# A helical minibinder against a bacterial M14 peptidase domain protein

The target is a bacterial peptidase M14 carboxypeptidase A domain-containing protein: MMRAALLLLASALALPLHAQLPVKSYGQDLVDQVVARNPGLLVIVLHVSPPNVPNYPIIASNIGRIGKIADDDDMRVITTEKTNLEIAHGGKRFEVELVLRDVAGTNLGALGLVFPYKNGDDKKALEKKAVGIRDWLAKRILNAANLVEHHPYEPLATTKTHAQKLVDDMLSRHSELIVLAMHVTPPKAKDNIILASNFGRIGKKGDDDDMKVINSGEPIVGVYGEGKRYGVELPLRDAANKTIGALSLGFRYNSGDDEKAFLARAEKVRDELQKRIPSVESLAELDP

The starting binder is: MTEEEKEAFIDFIVEQAEDFGKKNGEDPWFDSEEDKEFFRAFLKQRLDDGNWPLLKRILKYLE

Structure prediction before any mutation:
């Protein structure tokens, strides 16, 4: 019995690195969105070390190669946080490698980007595009583990909803807000789920804390994210002031910040949203 | 597209990727046959998902 169990564990641990990383991941969905939004971009690659996976392998790319570990050039970007620029492939490509960051600005690894290039092209404009891509991604990444979550999180999950439009709008209006998620029980469903977020997980079932907020009406608050974030979870309400779920909010935090001010800001965001939510049914409606 | 046509297209992309490092004086794209088979699976999944613009983008890069 003991020897058989040990052999099974050893076999599981012998799996190659690329077999341990999901191909259908949130990180891959973000890569796909970047490609769709940037018709001139040839390559996007994310080098990230998820929990218990060292050496910053490719975890997502539009060119595959999942599991390829970071080389010395990649590691130089990661460790120094300095952008690397290169004209490559006989002058036909401009390569930009930048540090990849999460919503709180934490270094996650490296972002590799390749653009078509010809002599006389504006390298500064291409670098500015690359920085824009990096910043767009940073606003959509909770942490390294988030990038390797399966995607879609649920088979029928979609971001083409009124709820997602509201989440995106609140994040654009409130620059200090770095995390926003709506936790609701959709019409005719039994489970509370993430209906909209800036970090994927659409369809993820609520946990005990989400249900405590909904049932008690009491907020849950605190510092998290290695001291870089302040979290607030509030009852989410519709325009009739009826509780329809929970709202998770995150803010960039510095030690000594006024915690009561974060709660007040979170309540303001919740109150703005509630005026724009006629009902829970309205949140799930597809956004034309 | 028939399954045979999909496999031929995937074969073409894999051949372009195999030649890419040599053409550019760079390391091989694949370190093993296992890496190549994972790349095939990646391409197959993308093709089955209908992500045609991504596949065309890969080919443009490999030119």
């Amino acid at each position: 019995m003991m020897r058989a169990a040990l052999l099974l564990l050893a076999s599981a641990l012998a799996l190659p690195l690329h077999a341990q990383l999901p191909v259908k991941s949130y990180g891959q969905d973000l890569v796909d969105q970047v490609v769709a939004r940037n018709p001139g971009l040839l390559v996007i690659v994310l080098h990230v070390s998820p929990p218990n996976v060292p050496n910053y392998p490719i975890i997502a790319s539009n060119i595959g190669r999942i599991g390829k570990i970071a080389d010395d050039d990649d590691m130089r970007v990661i460790t120094t946080e300095k952008t690397n620029l290169e004209i490559a492939h006989g002058g036909k490509r401009f390569e930009v490698e930048l540090v990849l960051r999460d919503v709180a600005g934490t270094n996650l690894g490296a972002l590799g980007l390749v653009f078509p290039y010809k002599n006389g092209d504006d390298k500064k404009a291409l670098e500015k595009k690359a920085v824009g891509i990096r910043d767009w991604l940073a606003k959509r990444i909770l942490n390294a583990a988030n990038l390797v979550e399966h995607h879609p999180y649920e088979p029928l999950a979609t971001t083409k909803t009124h709820a997602q439009k509201l989440v995106d709008d609140m994040l654009s209006r409130h620059s200090e807000l770095i995390v926003l998620a709506m936790h609701v029980t959709p019409p005719k469903a039994k489970d509370n789920i993430i209906l909209a977020s800036n970090f994927g997980r659409i369809g993820k079932k609520g946990d005990d804390d989400d249900m405590k907020v909904i049932n008690s009406g009491e907020p849950i608050v605190g510092v998290y994210g290695e001291g870089k974030r302040y979290g607030v979870e509030l009852p989410l309400r519709d325009a009739a002031n009826k509780t329809i779920g929970a709202l998770s909010l995150g803010f960039r935090y510095n030690s000594g910040d006024d915690e009561k001010a974060f709660l007040a800001r979170a309540e303001k965001v919740r109150d703005e949203l509630q005026k724009r939510i006629p009902s829970v049914e309205s949140l799930a409606e597809l956004d034309p | 597209m028939t399954e045979e046509e999909k496999e031929a297209f995937i074969d073409f992309i894999v051949e372009q990727a195999e030649d890419f490092g040599k053409k550019n004086g760079e390391d091989p794209w694949f370190d093993s046959e296992e890496d190549k088979e994972f790349f095939r699976a990646f391409l197959k999944q993308r093709l089955d998902d209908g992500n045609w613009p991504l596949l065309k983008r890969i080919l443009k890069y490999l030119e």

The site centres on the target's loop from N62 to I66. To one side lie target H18, V23, K24 and a helix bearing D32 and V35; to the other lie L42, V43, H89 and R93. The binder meets this surface with three helices and the loop after its first helix.

All structures and binding effects here come from computation, not experiment. Each step mutates the incumbent, the best binder so far, and is compared with it.

## The central loop and its neighbours

Step 1 makes N24T, F42S, R46Y and R57I. Binder N24 touches target H89, F42 covers target N62, I63 and G64, R46 pairs with target D32, and R57 hydrogen-bonds to the backbone of target V35, N38 and L41. The variant is predicted to bind far more weakly, and it cannot be placed reliably. Losing a ring and both arginines plausibly removes too much, though the cost cannot be apportioned.

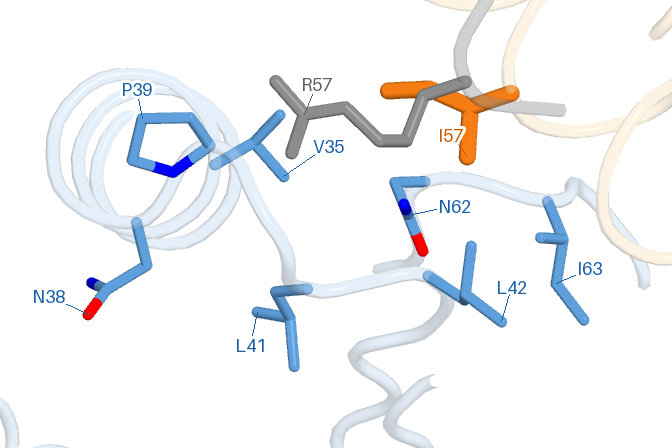
R57I near target V35, N38 and L41, with the old side chain gray, the new one orange and target residues blue. Each close-up shows one of several predicted models, with close polar atoms joined by dashes; the text counts only contacts that most of the models share.

Step 2 combines E34R, F42L, I58L and K60L. Binder E34 grazes target P16 and H18, F42 and I58 share target N62 and I63, and K60 meets target L42 and R93. The modelled interaction gets much weaker. With no dependable complex to inspect, I can only suspect that leucine replaces the broad face of F42 poorly.

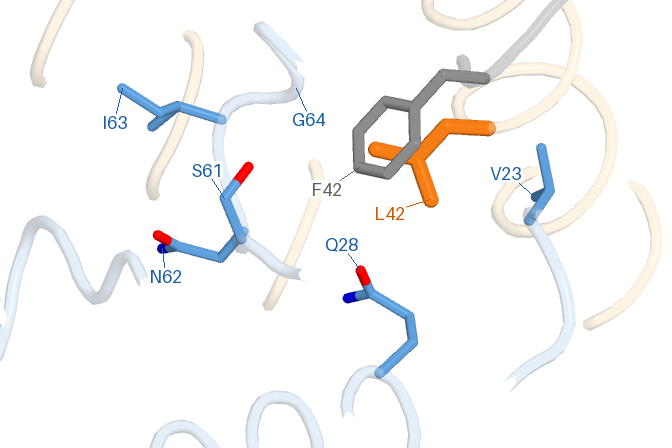
F42L beside target N62, I63 and G64.

In step 3 come W29Y, F38D and F42H. Binder W29 lies against target I63 and R65, F38 against target H18, and F42 on the central loop. Predicted binding weakens. Binder Y29 keeps target R65, D38 hydrogen-bonds to the backbone of target R65 and I66, and H42 to that of target N62. These polar contacts may not repay the loss of nonpolar surface.

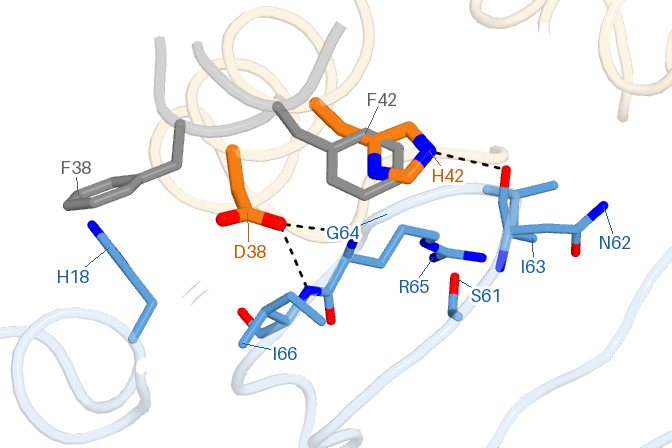
F42H and F38D with target H18 and the N62–I66 loop.

Step 4 pairs W29Y, again replacing the ring on target I63 and R65, with P53V, where proline has no steady contact. This design is predicted to bind more tightly and becomes the incumbent. Binder Y29 stays against target R65 and hydrogen-bonds to the target I63 backbone, while V53 brushes target V35 and A36. Either that bond or a more regular third helix could contribute.

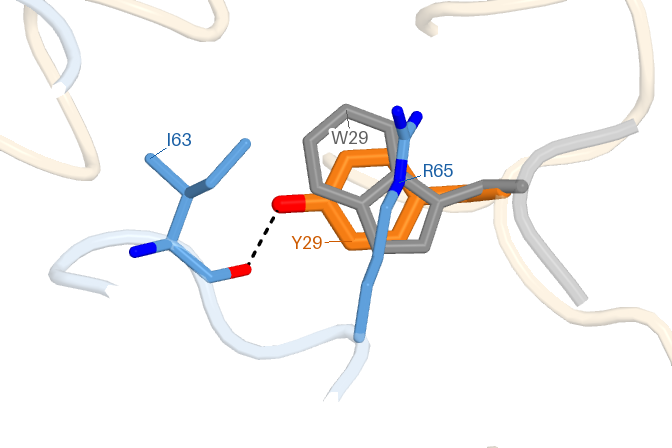
W29Y beside target I63 and R65.

Step 5 introduces F20N, D31W, F38I and F42T. The outgoing residues contact, respectively, target H89, K68 (by a salt bridge), H18 and the S61–G64 stretch. The modelled interaction becomes far weaker, with no trustworthy docking. Removing three phenylalanines probably strips much of the packing and may also unsettle the binder's fold.

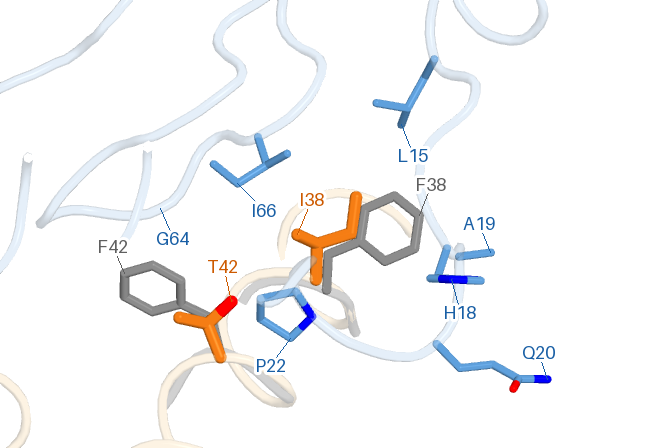
F42T and F38I, overlaid on the earlier pose, near target H18, G64 and I66.

Step 6 makes Y29F, F42Y and V53T. Binder Y29 bonds to the target I63 backbone, F42 covers target S61, N62 and G64, and V53 skims target V35 and A36. The result is predicted to bind more weakly. Binder F29 loses the hydrogen bond, Y42 gains one to the target S61 backbone, and T53 still brushes target V35. Burying the new hydroxyl may be costly, but the other mutations could equally be responsible.

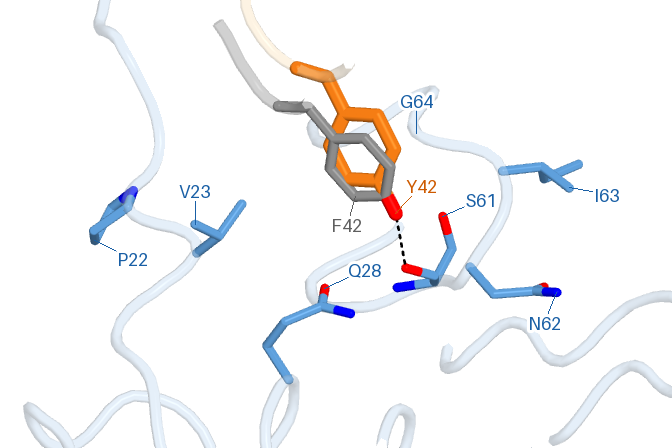
F42Y among target V23, S61, N62 and G64.

## The edge around target H18 and K24

Step 7 tries A41R and D49E, at positions with no steady target contact. Predicted binding is essentially unchanged, so the incumbent stays. Binder R41 grazes target V23, and E49 forms a salt bridge with target K24. An exposed ion pair competes with water, which may explain the lack of gain.

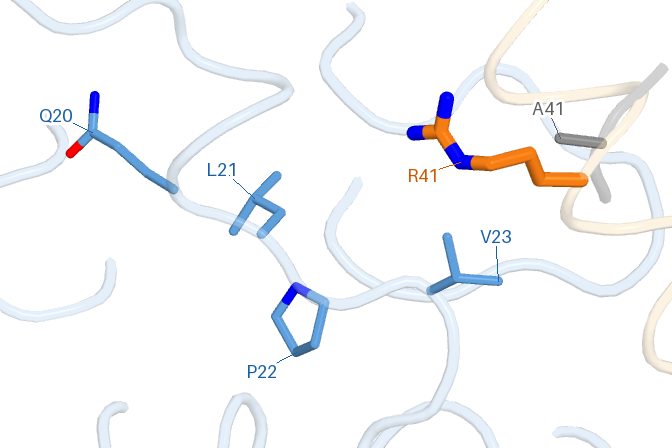
A41R near target Q20, L21, P22 and V23.

Step 8 brings A41M, F42T and R46S. Binder A41 makes no steady contact, F42 sits on the central loop, and R46 meets target Q28 and pairs with target D32. The variant is predicted to bind much more weakly, and its placement is uncertain. Short hydroxyl side chains presumably cannot fill the space of F42 or match the reach of R46.

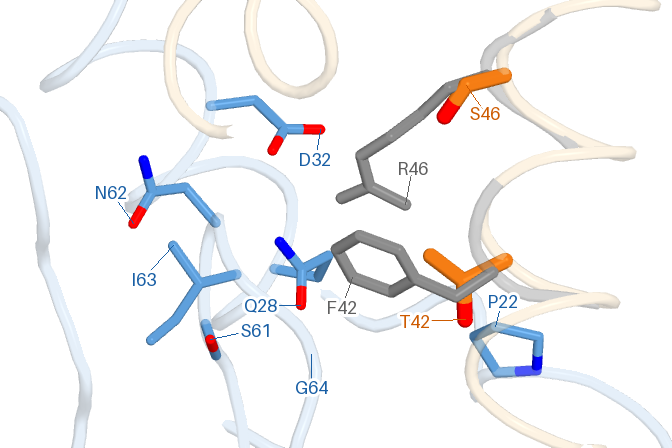
F42T and R46S, overlaid on the earlier pose, near target Q28, D32 and S61–G64.

Step 9 combines G21H, F38E and A41R. Of the old residues, only F38 has a steady partner, target H18. The modelled interaction gets stronger, and all three mutations carry forward. Binder E38 keeps target H18, R41 approaches it, and H21 brushes target H89. Binder D31 and D35 now pair with target R65, while Y29 loses its bond to the target I63 backbone. A polar, partly acidic surface seems to suit this edge. Since A41R brought no gain in step 7, any benefit from it may depend on E38, a helical turn away.

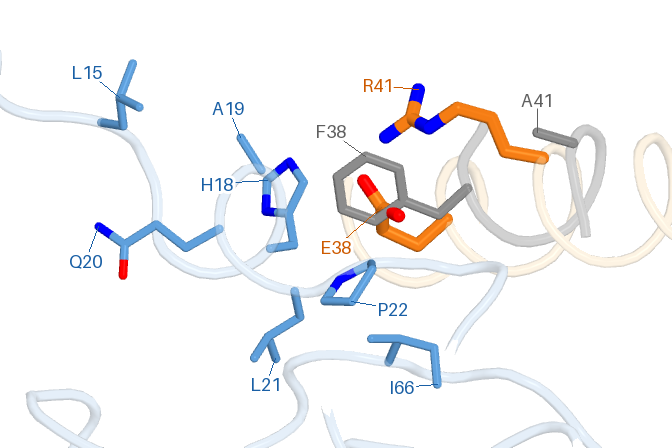
F38E and A41R near target H18 and I66.

## The surfaces around target R65, H89 and R93

Step 10 makes D49E, K60V and L62M. Binder D49 lightly touches target K24, K60 rests on target L42, and L62 grazes target R93. Predicted binding falls sharply. Binder E49 pairs with target K24, V60 retains target L42 and makes a backbone bond to target R93, and M62 has no steady contact. The salt bridges to target R65 disappear. As D49E was tolerated earlier, I suspect the helix 3 changes, valine being a poor helix former.

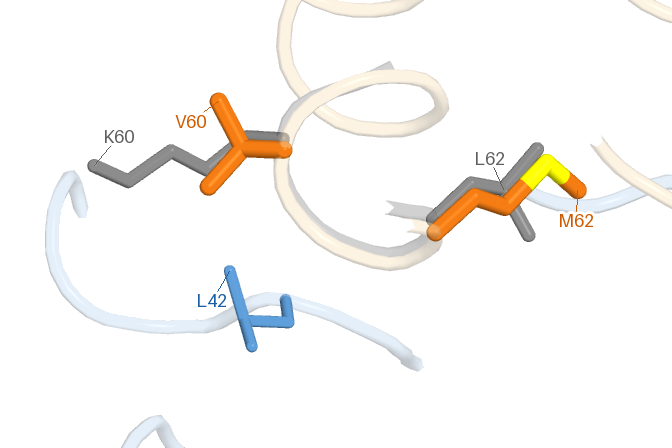
K60V and L62M, with target L42.

Step 11 introduces F20Y, Y29G, F39N and F42P. These rings contact target H89, R65, I63 and N62–G64, respectively. The modelled interaction gets far weaker, and no reliable arrangement emerges. Besides the lost packing, proline probably distorts the binder's second helix.

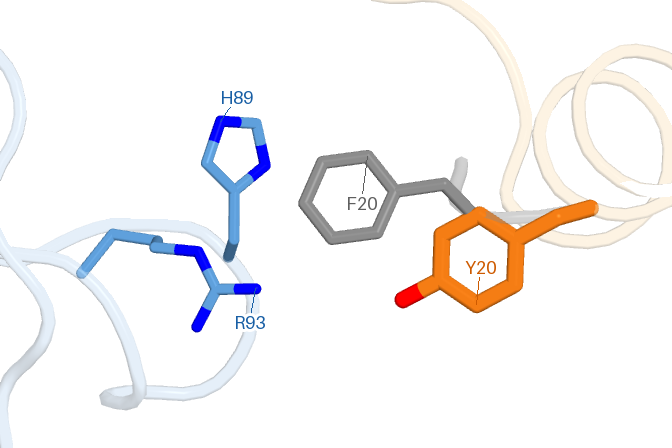
F20Y, overlaid on the earlier pose, near target H89 and R93.

Step 12 makes E26R and Y29R. Binder E26 hydrogen-bonds to target H89, and Y29 lies along target R65. This variant is predicted to bind far more weakly and has no well-defined position on the target. Adding positive charge near target R65 and R93 likely brings repulsion on top of the lost contacts.

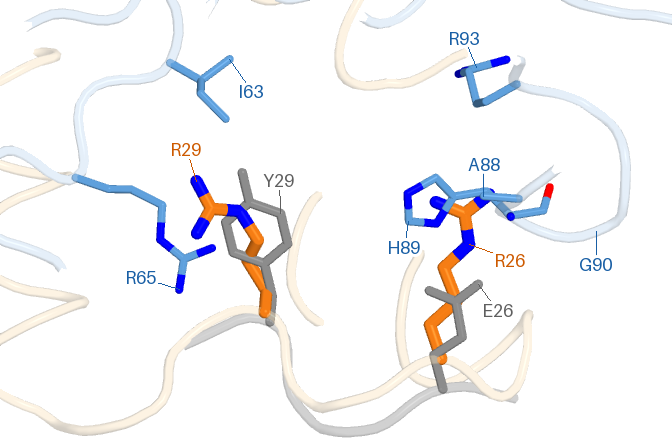
Y29R and E26R, overlaid on the earlier pose, near target R65, H89 and R93.

## Helices 2 and 3 across the site

Step 13 combines F9Y, D35E, L43V and I58L. Binder F9 and L43 lack steady target contacts, D35 pairs with target R65, and I58 touches target N62. The modelled interaction holds about level, and nothing is kept. Binder E35 switches to target K68 and L58 to target I63, apparently trading contacts for comparable ones.

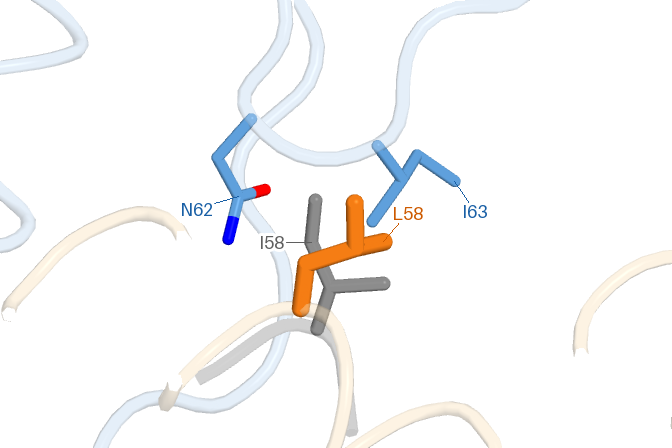
I58L beside target N62 and I63.

Step 14 makes K44R, Q45N, D49E and I58L. Binder K44 has no steady partner, Q45 lies against target V23 and K24, D49 grazes target K24, and I58 meets target N62. The design is predicted to bind more tightly and takes over as incumbent. Binder N45 keeps target V23, E49 pairs with target K24 despite the nearby negative charge of target D32, and L58 meets target I63. R44 makes no steady contact, while R46 gains a bond to the target V23 backbone. D49E and I58L each appeared in neutral steps, so the gain may come from the other mutations or the combination. Perhaps the shorter N45 makes room for its neighbours.

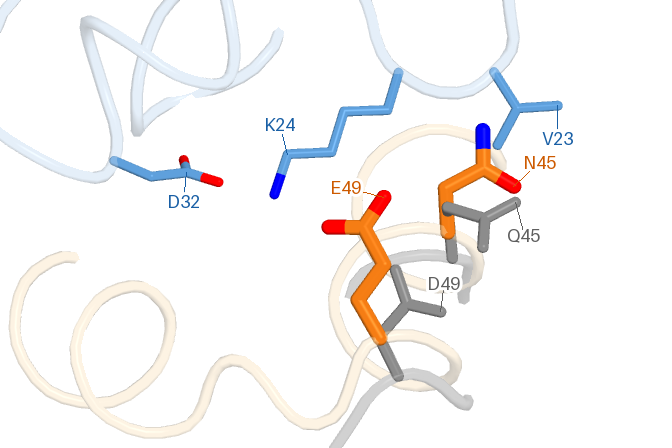
D49E and Q45N near target V23, K24 and D32.

Step 15 brings F30L, F39Y, N51D and R57N. Binder F30 skims target R65, F39 contacts target I63, N51 hydrogen-bonds to target D32, and R57 bonds to the backbone of target V35, N38 and L41. The modelled interaction gets much weaker. Binder L30 loses contact, Y39 shifts to target G64, D51 puts negative charge beside target D32, and N57 holds only target L41. Arginine is well suited to the exposed carbonyls at a helix end, so its loss and the charge repulsion are both plausible causes.

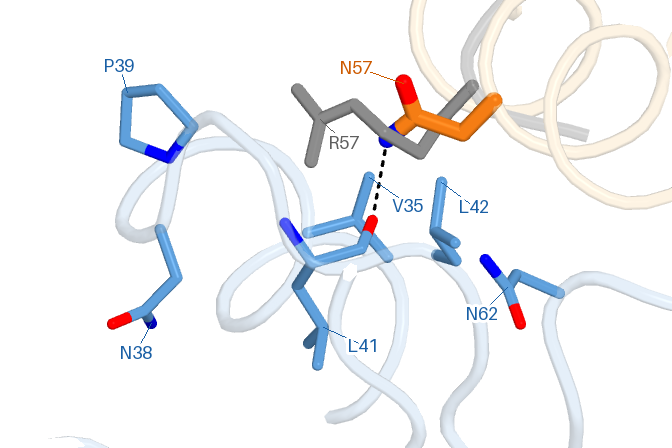
R57N near target V35, N38, P39 and L41.

Step 16 makes L54Q, K60F, Y61I and E63D. Binder L54 touches target N62, K60 rests on target L42, and E63 makes a backbone bond to target R93. Binder Y61 spans target L42, V43, I63 and R93 and hydrogen-bonds to target H89. The variant is predicted to bind far more weakly. Binder Q54 moves to target D32 and V35, F60 and D63 lose steady contact, and I61 no longer reaches target I63 or H89. The shrunken footprint probably matters.

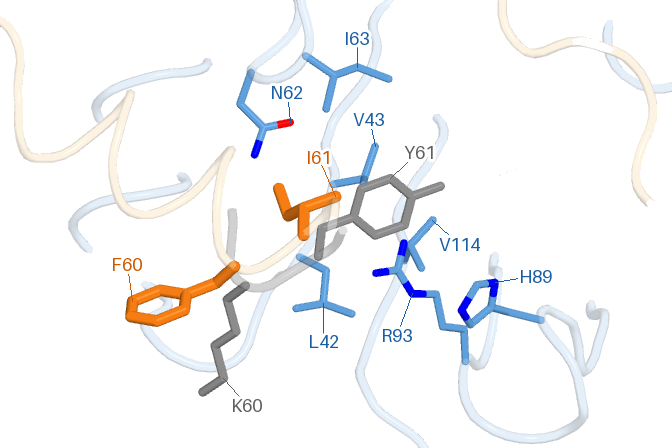
Y61I and K60F near target L42, V43, H89 and R93.

Step 17 tries S32T, E37A and L54V. Only L54 has a steady contact, with target N62. Predicted binding hardly changes, and the incumbent stays. Binder V54 keeps target N62 and also meets target D32 and V35. The salt bridges to target R65 vanish here too, suggesting they are not indispensable.

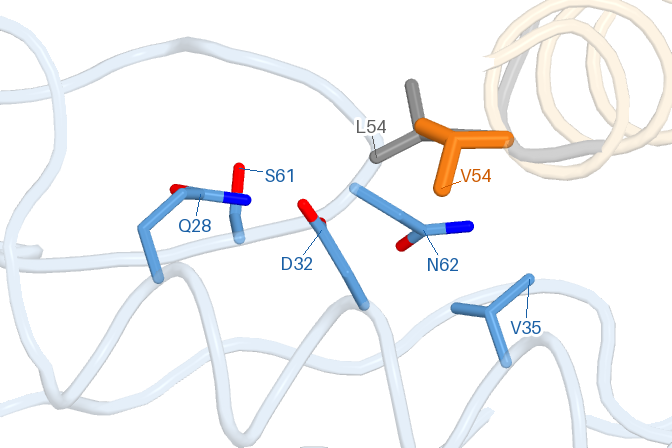
L54V among target D32, V35 and N62.

## The complete interface

The best design comes from step 14: MTEEEKEAFIDFIVEQAEDFHKKNGEDPYFDSEEDKEEFRRFLRNRLDEGNWVLLKRLLKYLE

It carries G21H, W29Y, F38E, A41R, K44R, Q45N, D49E, P53V and I58L. Its interface is modelled with confidence, and it is predicted to bind far more tightly than the starting binder.

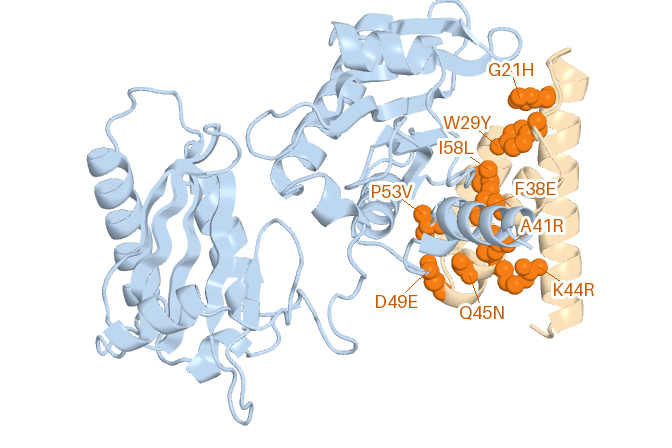
The final complex, with the target pale blue, the binder pale orange and side chains that differ from the start as orange spheres.

Because mutations always came in groups, preferences at single positions are inferences. The predictions favor a nonpolar centre over target S61–G64, built from binder F42, F39 and aliphatic residues at 54 and 58. Every variant replacing F42 is predicted to bind more weakly, even with tyrosine. They also favor binder R57 reaching the backbone of target V35, N38 and L41, K60 along target L42, and Y61 bridging target L42, V43 and H89.

Around that centre, the predictions favor binder F20 and E26 at target H89, Y29 with acidic neighbours at target R65, and E38 and R41 at target H18. Binder N45, R46, E49 and N51 suit the surface around target V23, K24 and D32, although an extra exposed salt bridge does not guarantee a gain. The things to avoid are stripping the central rings, shortening R46 or R57, placing arginines in the loop facing target R65, and putting an acid at binder position 51 beside target D32.